Student: Which surface of the target does this antibody cover?

Tutor: The target is a bacterial RNA polymerase alpha subunit C-terminal domain-containing protein. The starting Fv covers its last helix, the loop after it and a neighbouring hydrophobic patch. Every structure and binding verdict here comes from computation, with no experimental measurement behind it.

Student: Here is the target: MKKKVSSTNRRVCSEGHIFYKSTDCPTCPVCEAAKKPIDGFLSLLSAPARRALENSGIKTAAQLAKRTEAEILQLHGMGKATIPILRSVLKSNKLSFRK

And the starting antibody: VH: EVQLVESGGGLVQPGGSLRLSCAASGFVLNIAKFNWVRQAPGKGLEWVGEINILGNYQTTHYAESVKGRFTISRDDSKNSLYLQMNSLKTEDTAVYYCARFPIGEPFGGLELDDEDPWGQGTTVTVSS VL: DIVMTQTPLSLSVTPGQPASISCKSSQSLEADDDTYLLNWVLQKPGQSPQRLIYEASNRVSGVPDRFSGSGSGTDFTLKISRVEAEDVGVYYCMQDLTIHTFGQGTKLEIK

Predicted starting complex, target first:
Amino acid sequence: MKKKVSSTNRRVCSEGHIFYKSTDCPTCPVCEAAKKPIDGFLSLLSAPARRALENSGIKTAAQLAKRTEAEILQLHGMGKATIPILRSVLKSNKLSFRK
Amino acid sequence: EVQLVESGGGLVQPGGSLRLSCAASGFVLNIAKFNWVRQAPGKGLEWVGEINILGNYQTTHYAESVKGRFTISRDDSKNSLYLQMNSLKTEDTAVYYCARFPIGEPFGGLELDDEDPWGQGTTVTVSS
Amino acid sequence: DIVMTQTPLSLSVTPGQPASISCKSSQSLEADDDTYLLNWVLQKPGQSPQRLIYEASNRVSGVPDRFSGSGSGTDFTLKISRVEAEDVGVYYCMQDLTIHTFGQGTKLEIK
């Protein structure tokens, strides 16, 4: 059966996962989601919120704790509903937003 | 009905290992905070450690007296938590309880029905 | 670690009379969301512990309304408006702001 998606940006990772990228980034999103790093709380977030934090250099709870709640809420793609989730992540790490 | 049941206690020599189980029923282990609490004979309650479960994300914390020797883990397929106890000391002799505490908003307060189960306890005796 | 200090350590009460137990923490128990992370736990004779109060003043489901918690900052109180025979046991306060620590316990007995 012929695949319905364009082959221009099609990638296959070493584990056999098929994914599509519009850039030269080689990262397999299926493998990355499955790996869940030590500070893997980003998996709890919507894609826009996750990207907002990543683009701001925030990948760990410790890095998140260095920002104020207001600073995080101002990030593009960050919705108000995400803040309680982040607060719970910080609390579970015995951390809090910067005051 | 929401329940927690501990098992796996017993007699063990100093330096030995033991694994305790905490089986959950009436709820799933996908968003919850669990504590292990122990009580030495004739003594008060002592916190041992916690696991905070936020879906696939989790954190653990331990009392200084057990850090490096005890490890909390979960097995979602058995809806159970475990306390792996290594390098046991006579001071670890106690009844061990598991208990569910609320995580708080947005997770704990909406999902847990305000119920707060503790298990019946399992006895660990560390003696030569 | 946060030290939790309970007073009194022992309390003997005539049935129907009120009881009050104090718990003081070595530092404020206020969390970022303006809650106080203070719990009250009861262990009745021969039983496992049960939590009565969470976040300083909220009763756990099924706890009678004669139990009430109050306080803020470092000073917290558990009150029993009318003590009943079934209230006998040891009462602990416990903080969960950082790691968890218990107070020493207050043994409540009926005269």

How do we refer to their residues?

Tutor: HC and LC mark the antibody's heavy and light chains, and unprefixed residues are the target's. Numbering is sequential along each chain, not an antibody scheme.

Student: The first design pairs HC T59→G with LC D32→N. The threonine rests on S92 and hydrogen-bonds to its backbone, while the aspartate hydrogen-bonds to S96 and forms a salt bridge with K99. Would I regret ordering it, binding-wise?

Tutor: Probably; predicted binding gets far worse, with no reliable pose. Glycine removes a hydroxyl and asparagine a charge, so either swap could be responsible.

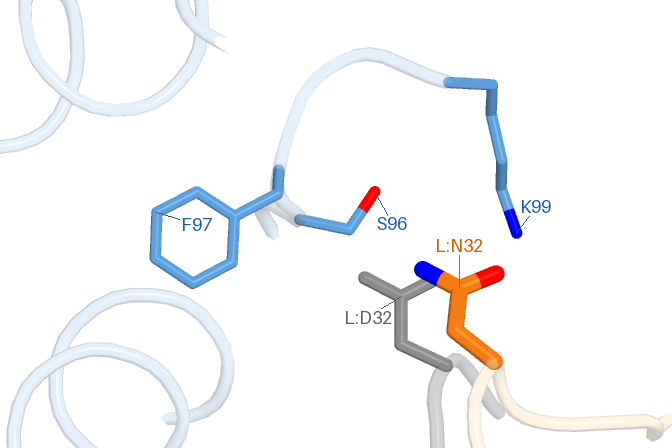
LC D32→N is overlaid on the earlier pose near S96, F97 and K99, with the old side chain gray, the new one orange and target residues blue. Throughout, dashed lines are the polar contacts of just the one model drawn; the description keeps to bonds found in a majority of the models.

Student: HC Y57, in CDR-H2, lies against D39, G40, F41, L44 and V89 and hydrogen-bonds to N93. Would HC Y57→F help or hurt?

Tutor: It is predicted to hurt badly, and the antibody cannot be placed with confidence. Phenylalanine lacks only the hydroxyl, which suggests that the bond to N93 matters.

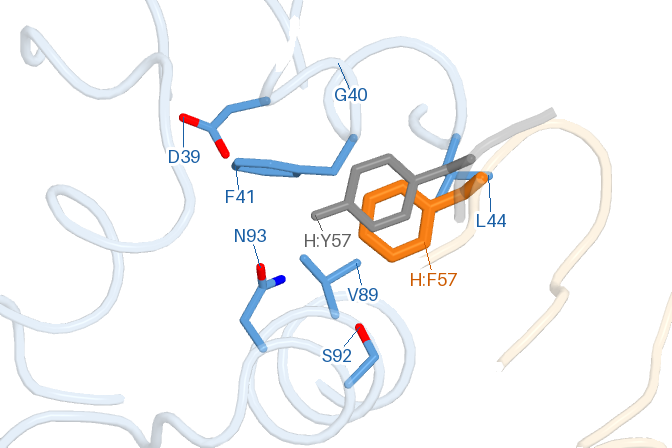
HC Y57→F is overlaid on the earlier pose near F41, L44, V89 and N93.

Student: HC N52 sits against S92. Should HC N52→R be considered a gain-of-binding variant?

Tutor: No, it loses a great deal of predicted binding. There is no dependable pose to inspect, but arginine may be too long for this spot.

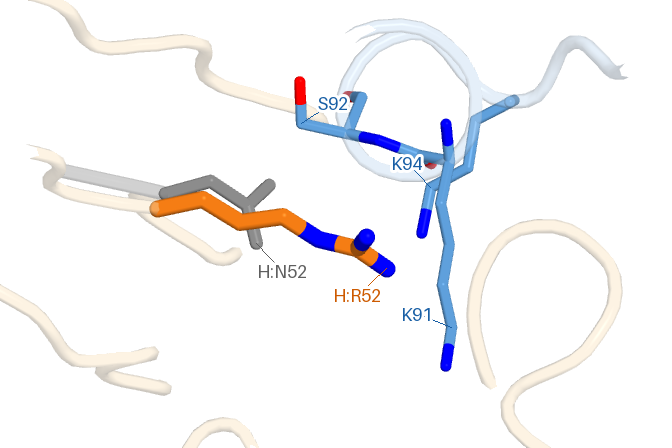
HC N52→R is overlaid on the earlier pose near K91, S92 and K94.

Student: What about HC N52→G, which removes that side chain beside S92? Would I regret it?

Tutor: Probably; modelled binding is again far worse and the pose uncertain. Glycine may give up the contact or leave the loop too flexible.

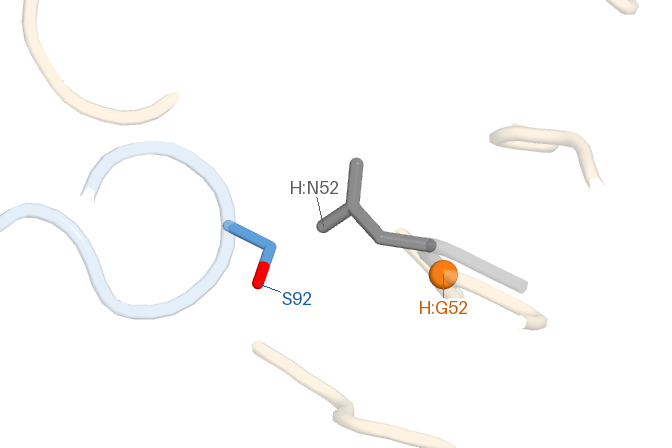
HC N52→G is overlaid on the earlier pose beside S92.

Student: LC H100, in CDR-L3, only grazes K94. Does LC H100→N help or hurt the interaction?

Tutor: It helps greatly in the prediction, making this the best design so far. Asparagine also just grazes K94, so that contact doesn't explain the gain. The pose shifts, and perhaps a smaller residue lets the antibody settle better.

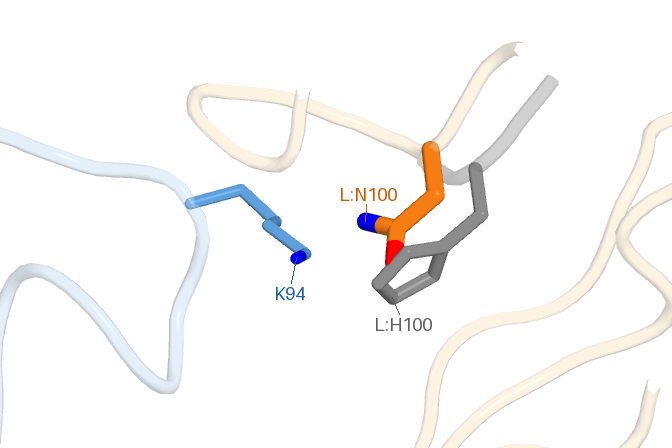
LC H100→N is shown with K94.

Student: With that carried forward, is LC D96→W a gain-of-binding variant? The aspartate makes only slight contact with K94.

Tutor: No, it is expected to lose binding. Tryptophan finds no stable contact, although HC L110 meets Y20 in a shifted pose. The added bulk or the lost negative charge near K94 may be the cost.

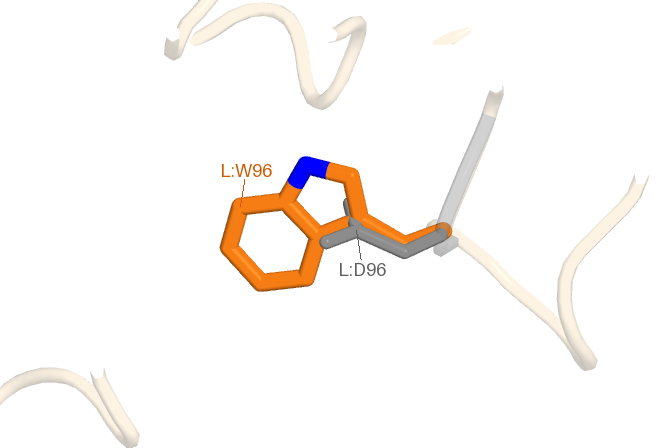
LC D96→W is shown with the old binder laid onto the new pose.

Student: Back at the asparagine against S92, is HC N52→T something I'd regret ordering?

Tutor: Not really; predicted binding is about level with the best design so far. Threonine still touches S92, though the pose moves and HC L54 leaves V89. A compact polar substitute seems tolerable, but it isn't kept.

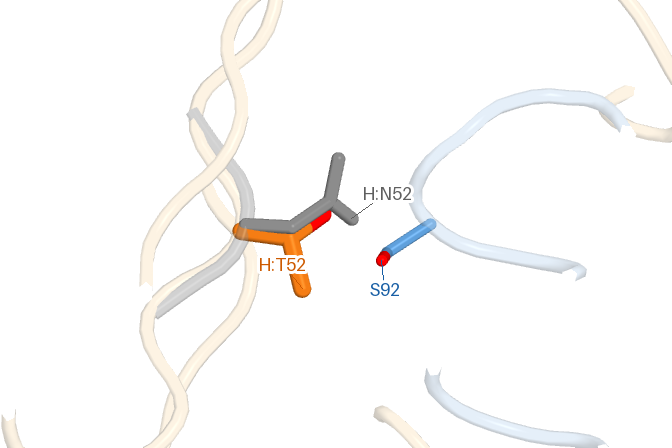
HC N52→T is shown beside S92.

Student: HC N56 has no consistent target contact. Would HC N56→Y help or hurt?

Tutor: Neither, really, as modelled. Tyrosine finds no lasting partner either, and HC L54 loses its contact with V89. The ring apparently adds nothing useful, and asparagine stays.

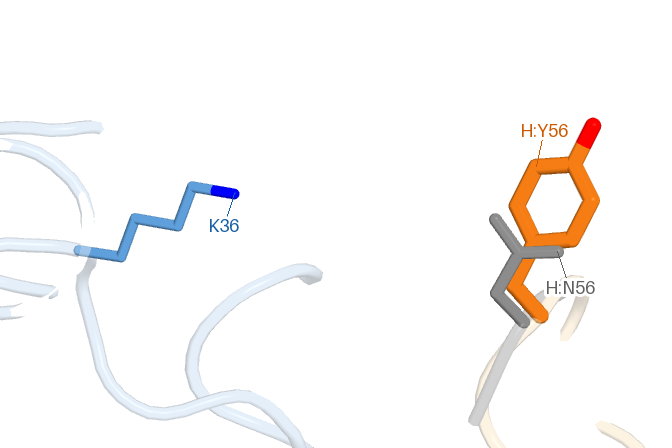
HC N56→Y is shown near K36.

Student: LC N100 still brushes K94. Does LC N100→S count as a gain?

Tutor: No, it is predicted to be neutral, so asparagine remains. Serine makes no regular target contact, which suggests that being smaller than histidine matters more here than touching K94.

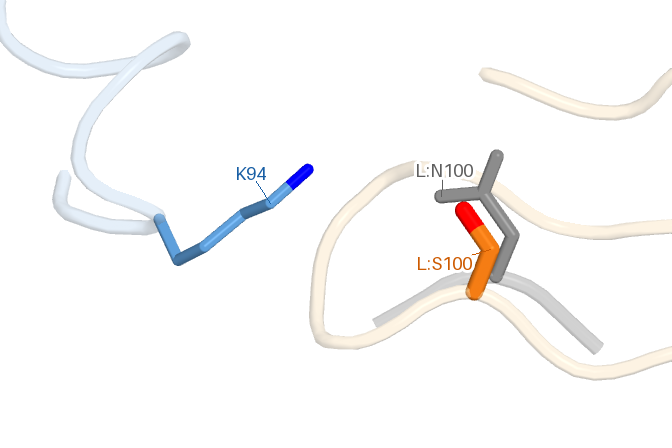
LC N100→S is shown near K94.

Student: Would I regret LC D96→L, at the aspartate on the edge of K94?

Tutor: Probably; computed binding gets worse. Leucine skims K94 and the pose shifts. Both hydrophobic replacements do worse, consistent with a preference for a small acidic residue near that lysine.

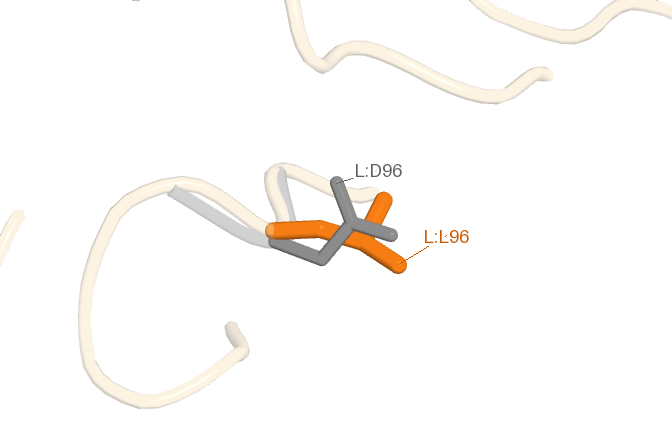
LC D96→L is shown with the old binder laid onto the new pose.

Student: HC N52→Q lengthens the amide resting on S92. Does that help or hurt?

Tutor: It hurts predicted binding. Glutamine still meets S92, and as the pose shifts, HC I31 reaches V30 and HC T59 gains a hydrogen bond to S92, while HC L54 leaves V89. That trade gives no clear explanation, but the swaps here together suggest a need for a short polar side chain.

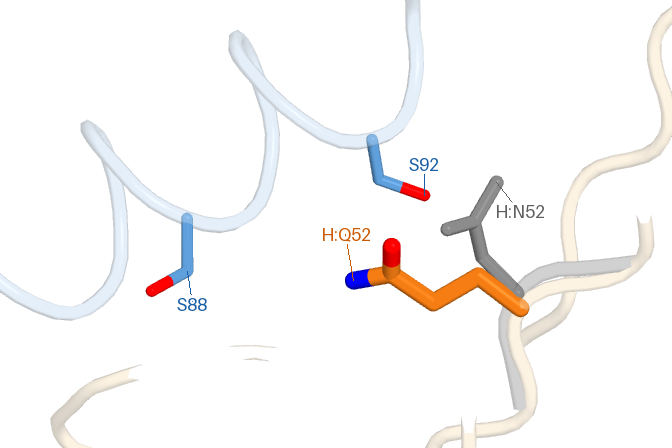
HC N52→Q is shown with S88 and S92.

Student: LC I99 also lies just within reach of K94. Should LC I99→V be considered a gain?

Tutor: No, modelled binding is about the same, and the swap is left behind. Valine keeps the faint contact, while HC E105 loses its backbone hydrogen bond to S88. Isoleucine's extra carbon seems dispensable.

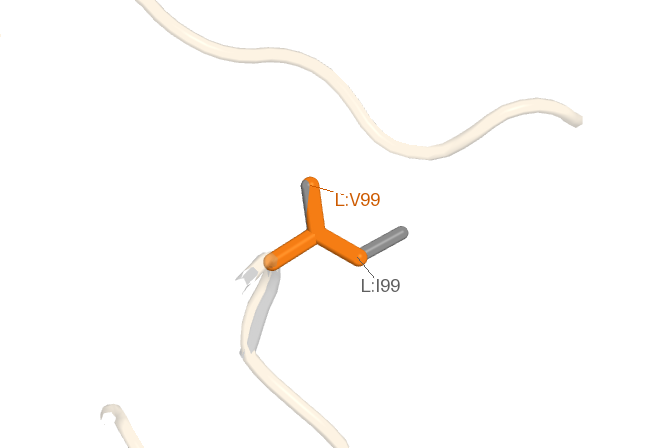
LC I99→V is shown with the old binder laid onto the new pose.

Student: The next design combines HC P106→E and LC D32→S. The CDR-H3 proline rests on P84 and I85. The aspartate now contacts R87, S96 and F97, hydrogen-bonding to the F97 backbone. Is that an order I'd regret?

Tutor: Not really; expected binding hardly changes. Glutamate only brushes P84, and serine only brushes S96 and F97. The pose shifts, the HC E105 backbone bond to S88 goes, and LC L37 leaves K91. The contacts don't explain why this costs so little. Neither swap is kept.

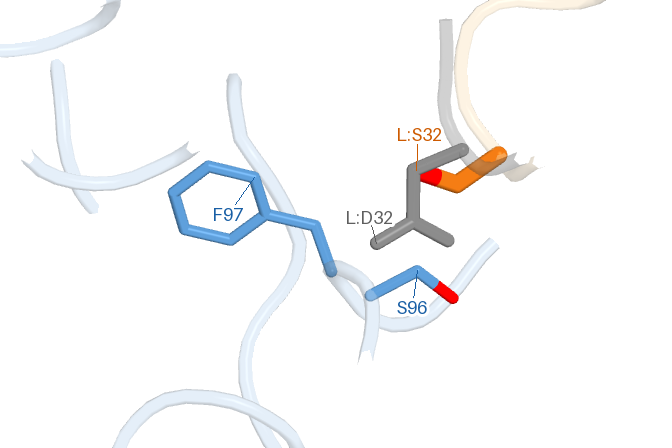
LC D32→S is shown with S96 and F97.

Student: LC A31, in CDR-L1, has no steady partner on the target. Would LC A31→W help or hurt?

Tutor: It is predicted to help, and becomes part of the best design so far. Tryptophan lies against R87, K91 and S96 and hydrogen-bonds to the L95 backbone, while its own backbone bonds to S96. Its broad ring probably suits the long hydrocarbon stems of arginine and lysine.

In the shifted pose, salt bridges form from LC D32 to R87 and from LC E55 to K91. In exchange, LC D32 loses its S96 contact and F97 bond, and HC E105 its backbone bond to S88.

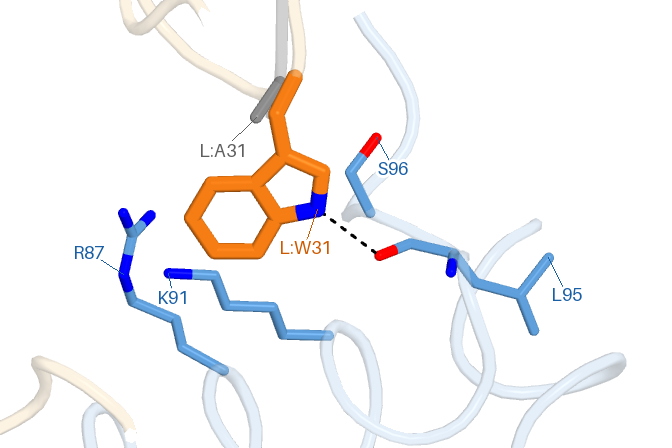
LC A31→W is shown with R87, K91, L95 and S96.

Student: HC E105 now forms a salt bridge with R87. Is HC E105→Y a gain-of-binding variant?

Tutor: No, computed binding is neutral, and it isn't retained. Tyrosine touches K2 instead, and a change of pose brings HC F107 onto L44. Those contacts may offset the lost bridge.

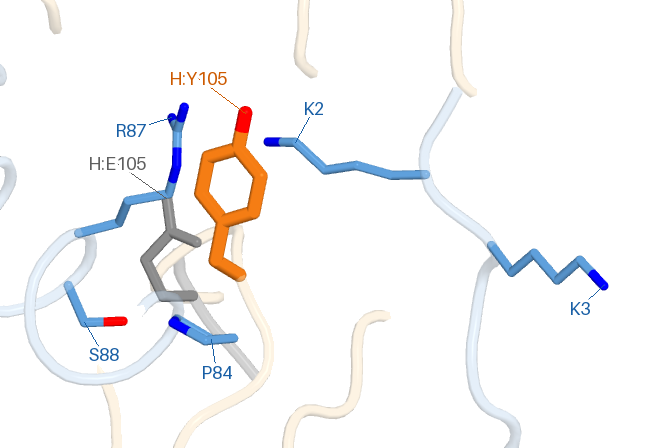
HC E105→Y is shown with K2, K3, P84, R87 and S88.

Student: Would I regret ordering HC G55→L together with HC E105→D? The glycine has no stable contact, and the glutamate has that bridge to R87.

Tutor: No, the pair improves predicted binding and is kept. Leucine nestles against P29 and L44, while aspartate holds no steady contact. The pose shifts, bringing HC V28 onto I18, HC N56 onto A33 and HC P106 onto I85. Burying hydrophobic surface with leucine is a plausible reason, but neither swap appears alone, so neither can take the credit.

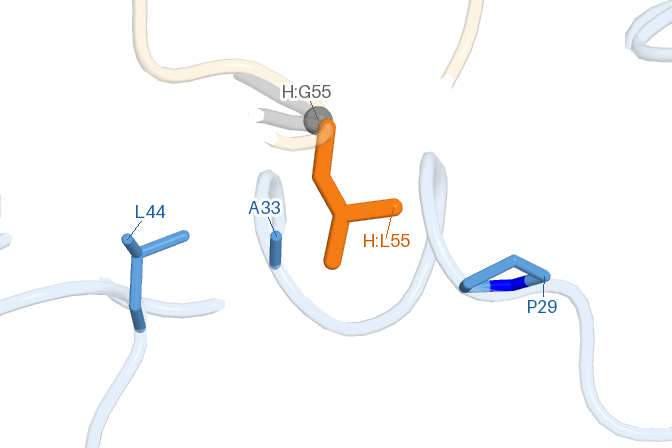
HC G55→L is shown with P29, A33 and L44.

Student: Which design is best overall?

Tutor: The one carrying LC H100→N, LC A31→W, HC G55→L and HC E105→D. It is predicted to bind far better than the start, with a confidently modelled interface.

Its sequence is: VH: EVQLVESGGGLVQPGGSLRLSCAASGFVLNIAKFNWVRQAPGKGLEWVGEINILLNYQTTHYAESVKGRFTISRDDSKNSLYLQMNSLKTEDTAVYYCARFPIGDPFGGLELDDEDPWGQGTTVTVSS VL: DIVMTQTPLSLSVTPGQPASISCKSSQSLEWDDDTYLLNWVLQKPGQSPQRLIYEASNRVSGVPDRFSGSGSGTDFTLKISRVEAEDVGVYYCMQDLTINTFGQGTKLEIK

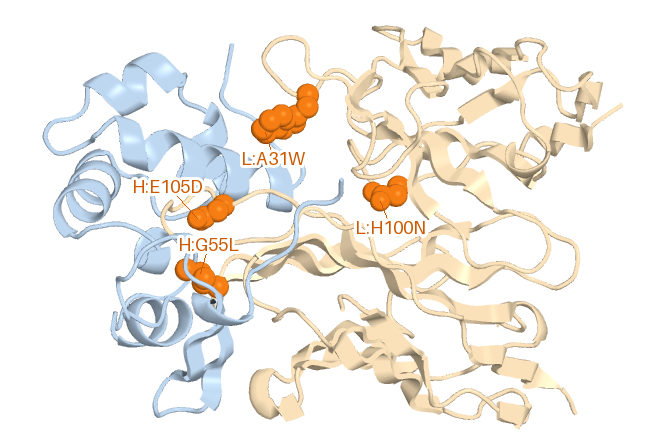
The final complex shows the target in pale blue, the binder in pale orange and side chains that differ from the start as orange spheres.

Student: So what does this target want from a binder?

Tutor: The predictions favor hydrophobic cover around L44, I85 and V89, supplied by HC L54, L55, Y57, P106 and F107. Polar contacts flank it: HC Y57 bonds to N93, HC T59 and HC H61 bond to the S92 backbone, and HC position 52 suits asparagine or threonine. CDR-H3 also reaches the target's N-terminal region, notably through HC E111.

They also favor tryptophan at LC position 31 and a small polar residue at LC position 100. Acidic side chains meet the target's basic ones, with LC D32 and LC D33 at R87, LC E55 at K91 and HC E50 at K94.

The predictions argue against removing the HC Y57 hydroxyl, putting glycine or a long side chain at HC position 52, making LC D96 hydrophobic, or combining HC T59→G with LC D32→N.